# Substitutions in a nanobody directed at a cupin domain protein

The target is an (S)-ureidoglycine aminohydrolase cupin domain-containing protein from Pseudomonadota.

Target sequence: MTIQKFADVTTAELPSLDLPGIDALMKDFATQGTSGAPITFGMFRMSSGEPLAYDYEFDEYKLVLEGEIDVKDESGTTTTFTTGDVIQFAKGDKVVFSSASTGLAFYVAQR

Starting nanobody, numbered sequentially along the chain: DVQLQASGGGSVQAGGSLRLSCVASQNIFSNYVVGWYRQVPGSQRERVALIYSDKTWYAGSVEGRFTISRDNAKNSIYLQMNNLKPEDSAVYYCRASLGSDYWGQGTQVTVSS

This is the structural model for those sequences.
């Protein structure tokens, strides 16, 4: 194990999920750790458009770096997260992402 | 690394059917955006059919004729192609994407008039 730098991740171009009507960009930058406890970090941008449904099969934290990301849970409650907010997702959570404008988040996931 | 293996292409007359298969080396299809793209020489790959979460999407040119399905127990997705037309001729690629992007090697579909 060595210290490594991943420069400029907050301004990197992010590829589209390429889902019609859904404006979501996402890139995993690195996975660390081997069998049993992998950890991946990346960047996610959700913008206005059709919402993105997602079923979590792993634990994850997202830190919102700019803008706003809305998350609707299974109860139908939508919470808005803005710059500086952290979102916790647990394995088994079913959520819907949206944004009234655009929001950028750094994430770390156990996968 | 994850590998996707596409198969099931071939030659068929217009009006015929083919079923494409894509097998992943690891269990990734349950959470990823997965689907089929196609490409003719000189053009960009175009979306054909997608599955994400419990939703499907089809290009207008294939809707009603093609059906995508997923079998997570076999780490596989399929594309049932019915009533094939010459304009469906292309190399078909399977794809799985969630922050990381995986493509199959492609399988040729040729539909003769």
């Amino acid at each position: 194990m060595t210290i490594q730098k991943f420069a400029d991740v907050t301004t990197a171009e992010l590829p589209s999920l390429d889902l019609p009507g859904i404006d979501a960009l996402m890139k995993d930058f690195a996975t660390q750790g081997t069998s049993g406890a992998p950890i991946t970090f990346g960047m996610f941008r959700m913008s206005s458009g059709e919402p993105l449904a997602y079923d979590y099969e792993f634990d994850e934290y997202k830190l919102v770096l700019e803008g706003e990301i809305d998350v609707k849970d299974e109860s139908g409650t939508t919470t808005t997260f803005t710059t500086g907010d952290v979102i916790q997702f647990a394995k088994g959570d079913k959520v819907v992402f949206s944004s009234a404008s655009t929001g950028l988040a750094f994430y770390v996931a156990q996968r | 690394d994850v590998q996707l293996q596409a198969s099931g292409g071939g030659s068929v007359q217009a009006g015929g059917s083919l079923r494409l298969s894509c097998v992943a080396s690891q269990n990734i299809f349950s959470n990823y955006v997965v689907g089929w793209y196609r490409q003719v020489p000189g053009s960009q790959r175009e979306r054909v059919a997608l599955i994400y979460s419990d939703k499907t999407w089809y290009a207008g040119s294939v809707e009603g004729r093609f059906t995508i399905s997923r079998d997570n127990a076999k780490n596989s997705i399929y594309l049932q192609m019915n009533n094939l037309k010459p304009e469906d001729s292309a190399v078909y690629y399977c794809r799985a994407s969630l922050g990381s992007d995986y493509w199959g090697q492609g399988t040729q579909v040729t539909v003769s008039s």

All structures and effects on binding described here are computed predictions, presumably reasonable but not measured.

## W57L/L98N

Per the model, W57L/L98N probably impairs recognition of the target severely. In the binder's CDR2, L57 still rests against target P20, as the tryptophan did. In CDR3, L98 lay against target M26 and Y54, whereas the polar N98 makes only glancing contacts. Lost hydrophobic packing is a plausible cause, though the two substitutions are not separated. The starting design remains the current lead.

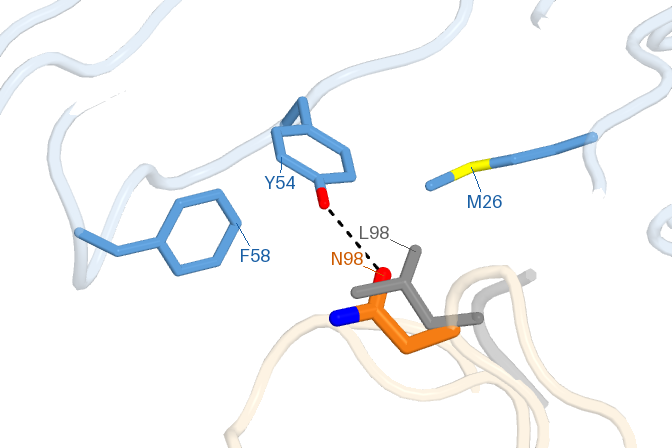
L98N beside target M26, Y54 and F58, with the old side chain in gray, the new one in orange and target residues in blue. Each close-up shows one of several predicted models, with close polar atoms joined by dashes; the text counts only contacts that most of the models share.

## S97V

The predicted effect of S97V on target engagement is an improvement. This CDR3 position only brushes target L17, before and after. Elsewhere, binder N31 gains a backbone hydrogen bond to target Y54, and binder Y52 leaves target L52. Valine may suit a leucine neighbor better than serine does, but the local contacts do not establish this. The mutant becomes the current lead.

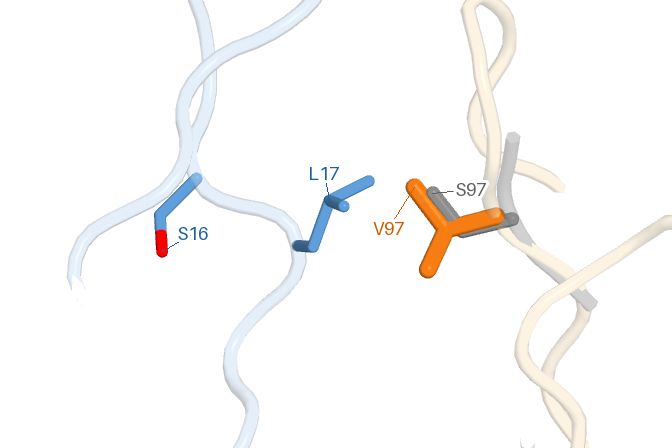
S97V with target S16 and L17.

## V97M/G99Y

Mutant V97M/G99Y is expected to bind more loosely than the current lead. Binder M97 reaches target L17 and D18, while Y99 packs against target M26, Y54, F58 and R111 and hydrogen-bonds to Y54. However, the backbone-to-backbone hydrogen bond from binder G99 to target D28 disappears, as do binder N31's contacts. The new packing apparently fails to repay these losses, and neither substitution is kept.

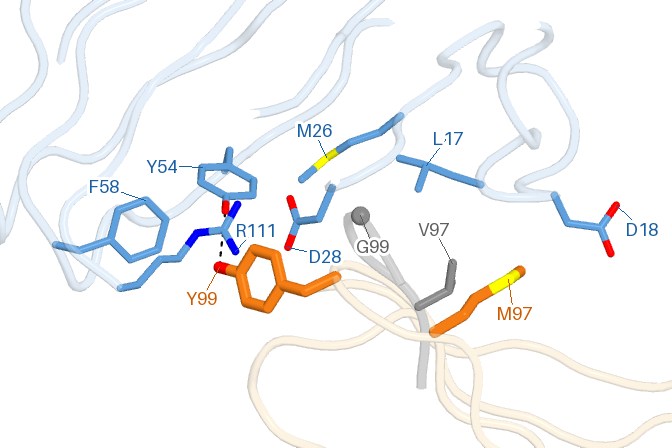
V97M/G99Y with target L17, D18, M26, D28, Y54, F58 and R111.

## S53H/S100N

In the S53H/S100N mutant, the binder's modelled hold on the target is essentially unchanged. In CDR2, H53 keeps the serine's contact with target A53 but gives up its packing on Y54 and its hydrogen bond to D55. In CDR3, N100 turns a faint contact with target D28 into a hydrogen bond. Gains and losses may cancel, and the current lead stands.

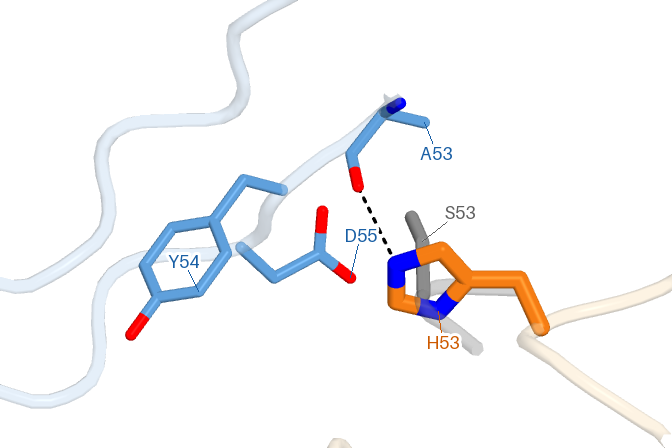
S53H with target A53, Y54 and D55.

## G99D

According to the model, G99D probably weakens recognition greatly. Binder D99 lies against target D28 without the glycine's backbone hydrogen bond, and binder L98 comes away from target Y54. Like charges may repel here, but tyrosine also lost that bond, which suggests that the loop needs glycine's small size or backbone freedom. G99 is retained.

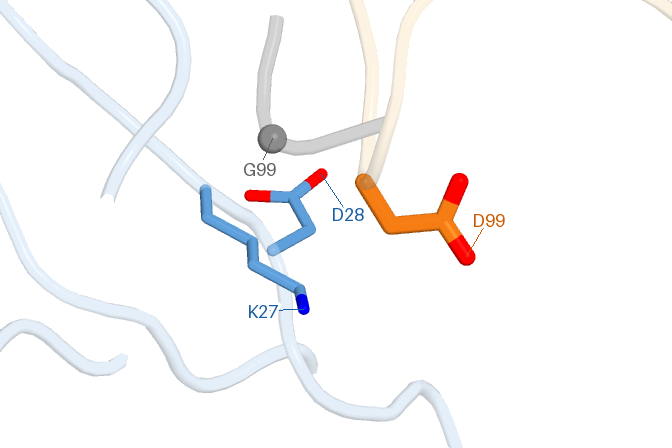
G99D near target K27 and D28, with the old binder laid onto the new pose.

## L98T

The computed effect of L98T is a sharp fall in target engagement. In the current lead, binder L98 packs against target M26, Y54 and R111, whereas threonine merely grazes target P15. Binder N31 also loses its contacts. Threonine is probably too short, and perhaps too polar, to fill the site, so the substitution is dropped.

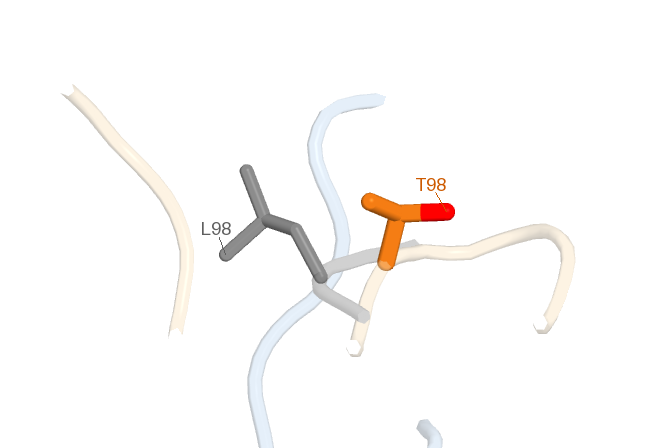
L98T, with the old binder laid onto the new pose and no target residue close enough to draw.

## L98V

Mutant L98V is predicted to bind far more loosely than the current lead. Binder V98 abandons the leucine's partners and only skims target D28, while binder N31 loses its backbone bond to target Y54. Since valine is nonpolar, hydrophobicity alone seems insufficient, and the side chain probably needs reach as well. L98 stays.

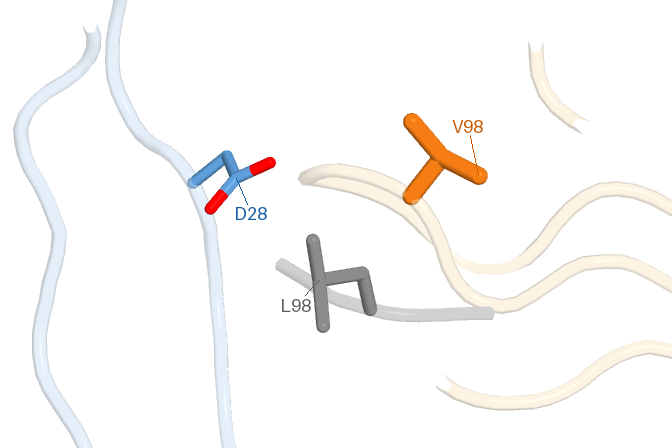
L98V near target D28, with the old binder laid onto the new pose.

## N31I/G99R

With N31I/G99R, the binder's predicted hold is much weaker. In CDR1, I31 meets target R111 in place of the asparagine's partners Y54, E57 and F58. Binder R99 packs against target D28 but forfeits the backbone bond, and binder L98 leaves target M26. The damage resembles that of earlier glycine replacements, although this pair cannot apportion it. The current lead is unchanged.

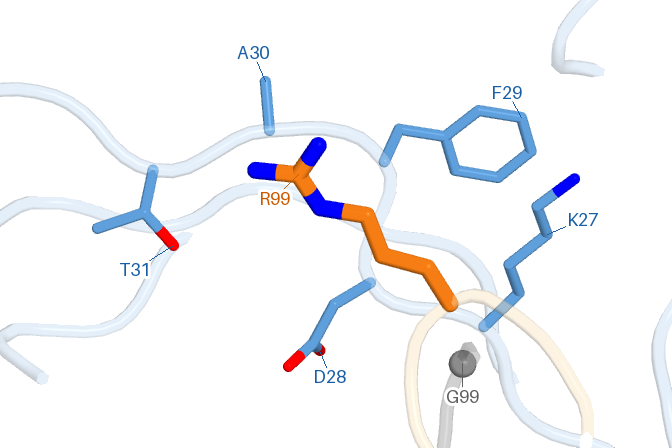
G99R near target K27, D28, F29, A30 and T31, with the old binder laid onto the new pose.

## D54G

Per the model, D54G probably leaves recognition intact. Binder D54, in CDR2, has only a marginal contact with target D55, and glycine has no lasting contact. Nearby, binder F29 gains packing on target E57, F58 and R111, while binder N31 and S53 lose hydrogen bonds. The exchange appears even and is not carried forward.

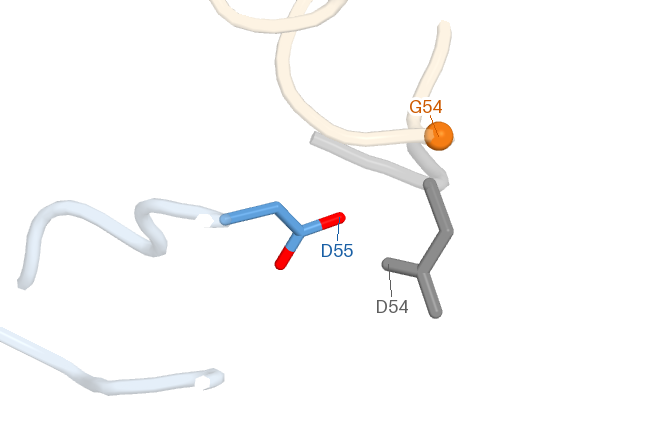
D54G with target D55.

## D54A

The modelled effect of D54A leaves target engagement comparable to that of the current lead. Alanine likewise makes no steady contact with the target. Removing the acid beside target D55 has now twice brought no clear gain, suggesting that this binder position is peripheral. D54 remains.

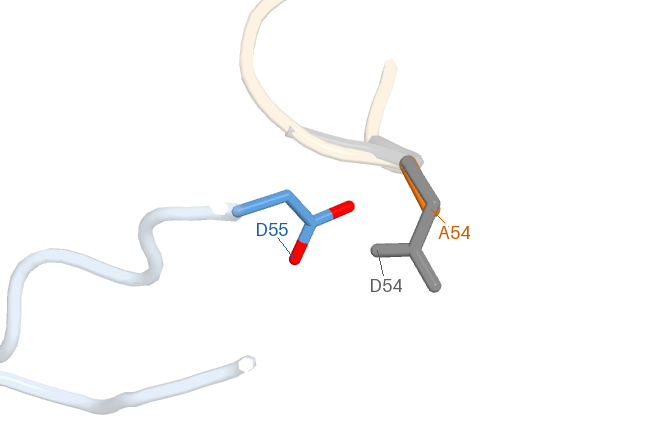
D54A with target D55.

## N31I/K55R

Mutant N31I/K55R is expected to bind more tightly than the current lead. Binder I31 preserves the backbone bond to target Y54 and the packing on E57 and F58. In CDR2, R55 only brushes target A53, as lysine did. Isoleucine may be a better neighbor for the phenylalanine ring, but the unchanged contacts neither explain the gain nor assign it. Both substitutions enter the current lead.

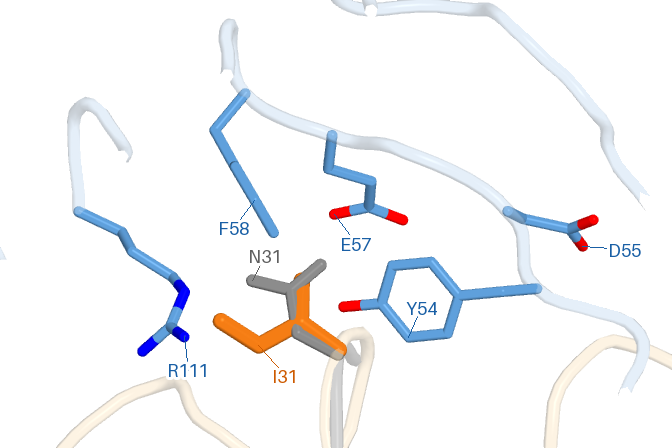
N31I with target Y54, D55, E57, F58 and R111.

## S30H/Y52I/L98Y

In the S30H/Y52I/L98Y mutant, the computed hold on the target is stronger. In CDR1, H30 packs against target E57, to which serine was hydrogen-bonded. In CDR2, I52 keeps target L19 and exchanges I22 for Y54. Binder Y98 covers target M26 and Y54 and extends to F58 and R111. A ring plausibly suits this cluster of methionine, aromatic and arginine side chains, but no substitution can be credited alone. The triple mutant becomes the current lead.

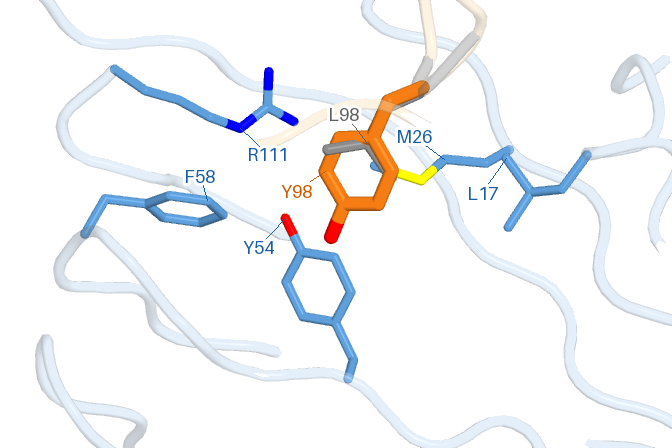
L98Y with target L17, M26, Y54, F58 and R111.

## G99R

The model indicates that G99R probably impairs recognition severely. Arginine again trades the backbone bond to target D28 for packing. The binder shifts, and its Y98 separates from target M26, Y54 and F58. Since an opposite charge fails much as aspartate did, the constraint is probably geometric. The current lead keeps G99.

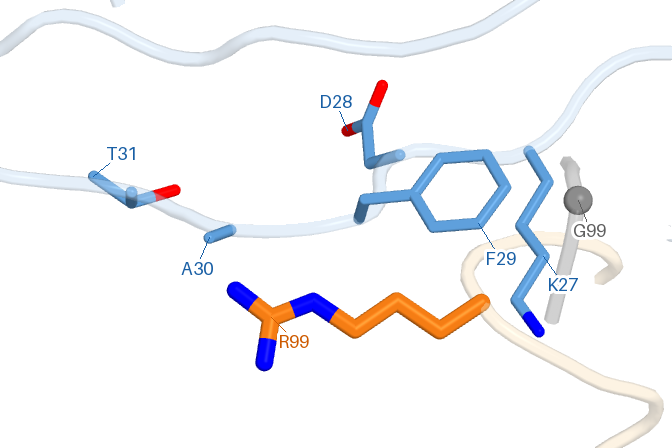
G99R near target K27, D28, F29, A30 and T31, with the old binder laid onto the new pose.

## Y98F/S100T

The predicted effect of Y98F/S100T on target engagement is negligible. Binder F98 retains all the tyrosine's partners, and T100 hydrogen-bonds to target D28, which serine scarcely reached. As with asparagine at this position, the added bond comes with no clear benefit, perhaps because it only replaces bonds to water. Neither substitution is adopted.

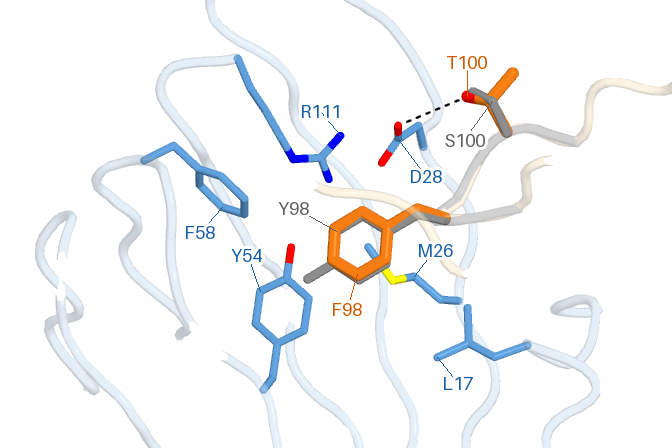
Y98F/S100T with target L17, M26, D28, Y54, F58 and R111.

## Y98F

Mutant Y98F is expected to bind on a par with the current lead. Phenylalanine packs against target M26, Y54, F58 and R111 just as tyrosine does, so the ring appears to matter and the hydroxyl to be dispensable. By comparison, S100T in the preceding mutant seems neutral too. The current lead retains Y98.

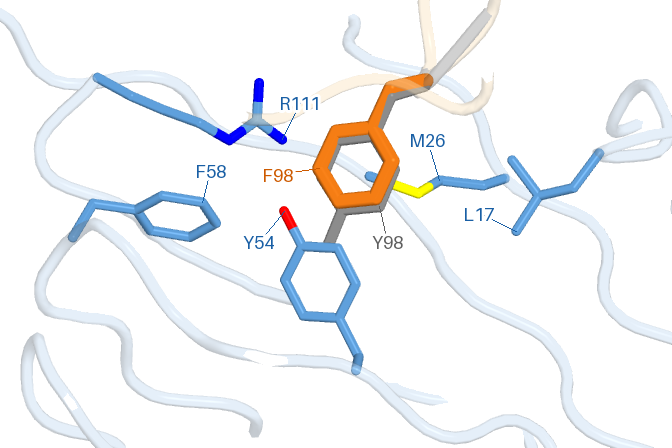
Y98F with target L17, M26, Y54, F58 and R111.

## S53F/G99R

With S53F/G99R, the modelled hold is far weaker. The substitutions remove binder S53, which hydrogen-bonds to the backbone of target D55, and binder G99, which pairs with target D28. The model cannot place this mutant reliably, so its contacts are unknown. G99R is very damaging alone, leaving the effect of S53F unresolved. The mutant is discarded.

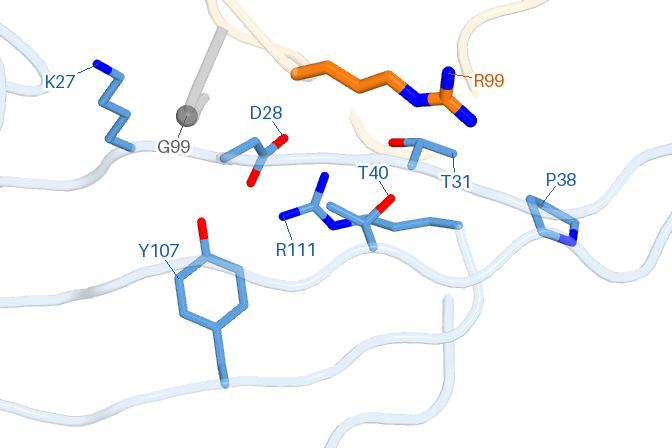
G99R near target K27, D28, T31, P38, T40, Y107 and R111, with the mutant laid onto the earlier design's pose.

## I31Y/L50M

Per the model, I31Y/L50M probably harms recognition greatly. Binder Y31 keeps the backbone bond to target Y54 and the packing on F58, and adds E57 and R111. In CDR2, M50 settles against target L19, which leucine only grazed. The contacts do not account for the loss, and either substitution could be responsible. The current lead stands.

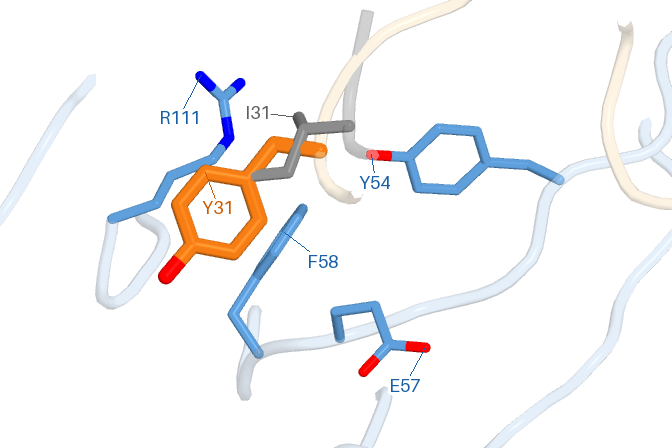
I31Y with target Y54, E57, F58 and R111.

## I52T/Y98Q/S100R

The computed effect of I52T/Y98Q/S100R is a steep reduction in target engagement. Binder T52 keeps target L19 but loses Y54. Binder Q98 hydrogen-bonds to target Y54 and still meets F58 and R111, but leaves M26, while binder R100 lies against target D28. The pose shifts, and binder I31 and S53 lose their hydrogen bonds. Reduced nonpolar packing may be responsible, though no substitution is isolated. None is kept.

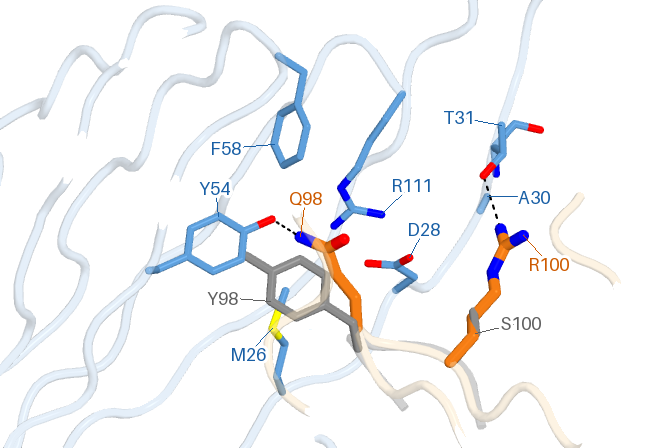
Y98Q/S100R with target M26, D28, A30, T31, Y54, F58 and R111.

## The resulting design

The best design carries S30H/N31I/Y52I/K55R/S97V/L98Y. It is predicted to bind far better than the starting nanobody, and its interface is modelled with confidence.

Final sequence: DVQLQASGGGSVQAGGSLRLSCVASQNIFHIYVVGWYRQVPGSQRERVALIISDRTWYAGSVEGRFTISRDNAKNSIYLQMNNLKPEDSAVYYCRAVYGSDYWGQGTQVTVSS

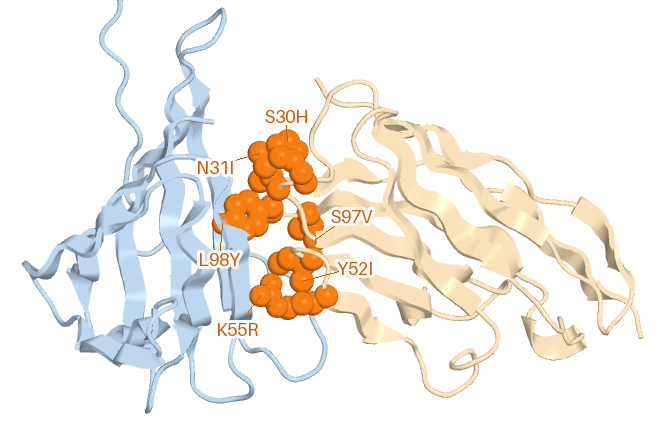
The final complex, with the target in pale blue, the binder in pale orange and side chains that differ from the start as orange spheres.

## What the target asks of a binder

The predictions favor a large hydrophobic side chain at binder position 98, against target M26, Y54, F58 and R111. Tyrosine and phenylalanine serve equally, and leucine is workable. Next to it they favor glycine at 99, whose backbone pairs with target D28.

Around this core, the favored design places nonpolar side chains on the target's L17–P20 loop: binder V97 on L17, V33 on L17 and L19, I52 on L19, and W57 on P20. Target D18 forms salt bridges with binder R47 and R95 and a hydrogen bond with Y37, although these residues were never varied. Along target A53–F58, binder I31 and S53 supply hydrogen bonds, R55 pairs with target D55, and H30 rests on target E57. Binder position 54 tolerates glycine or alanine, and position 100 tolerates small polar residues.

The predictions argue against short or strongly polar side chains at 98 and against every replacement tried at 99. They also caution against judging a substitution by added contacts alone, since bulkier mutants can touch more of the target and still be predicted to bind less well.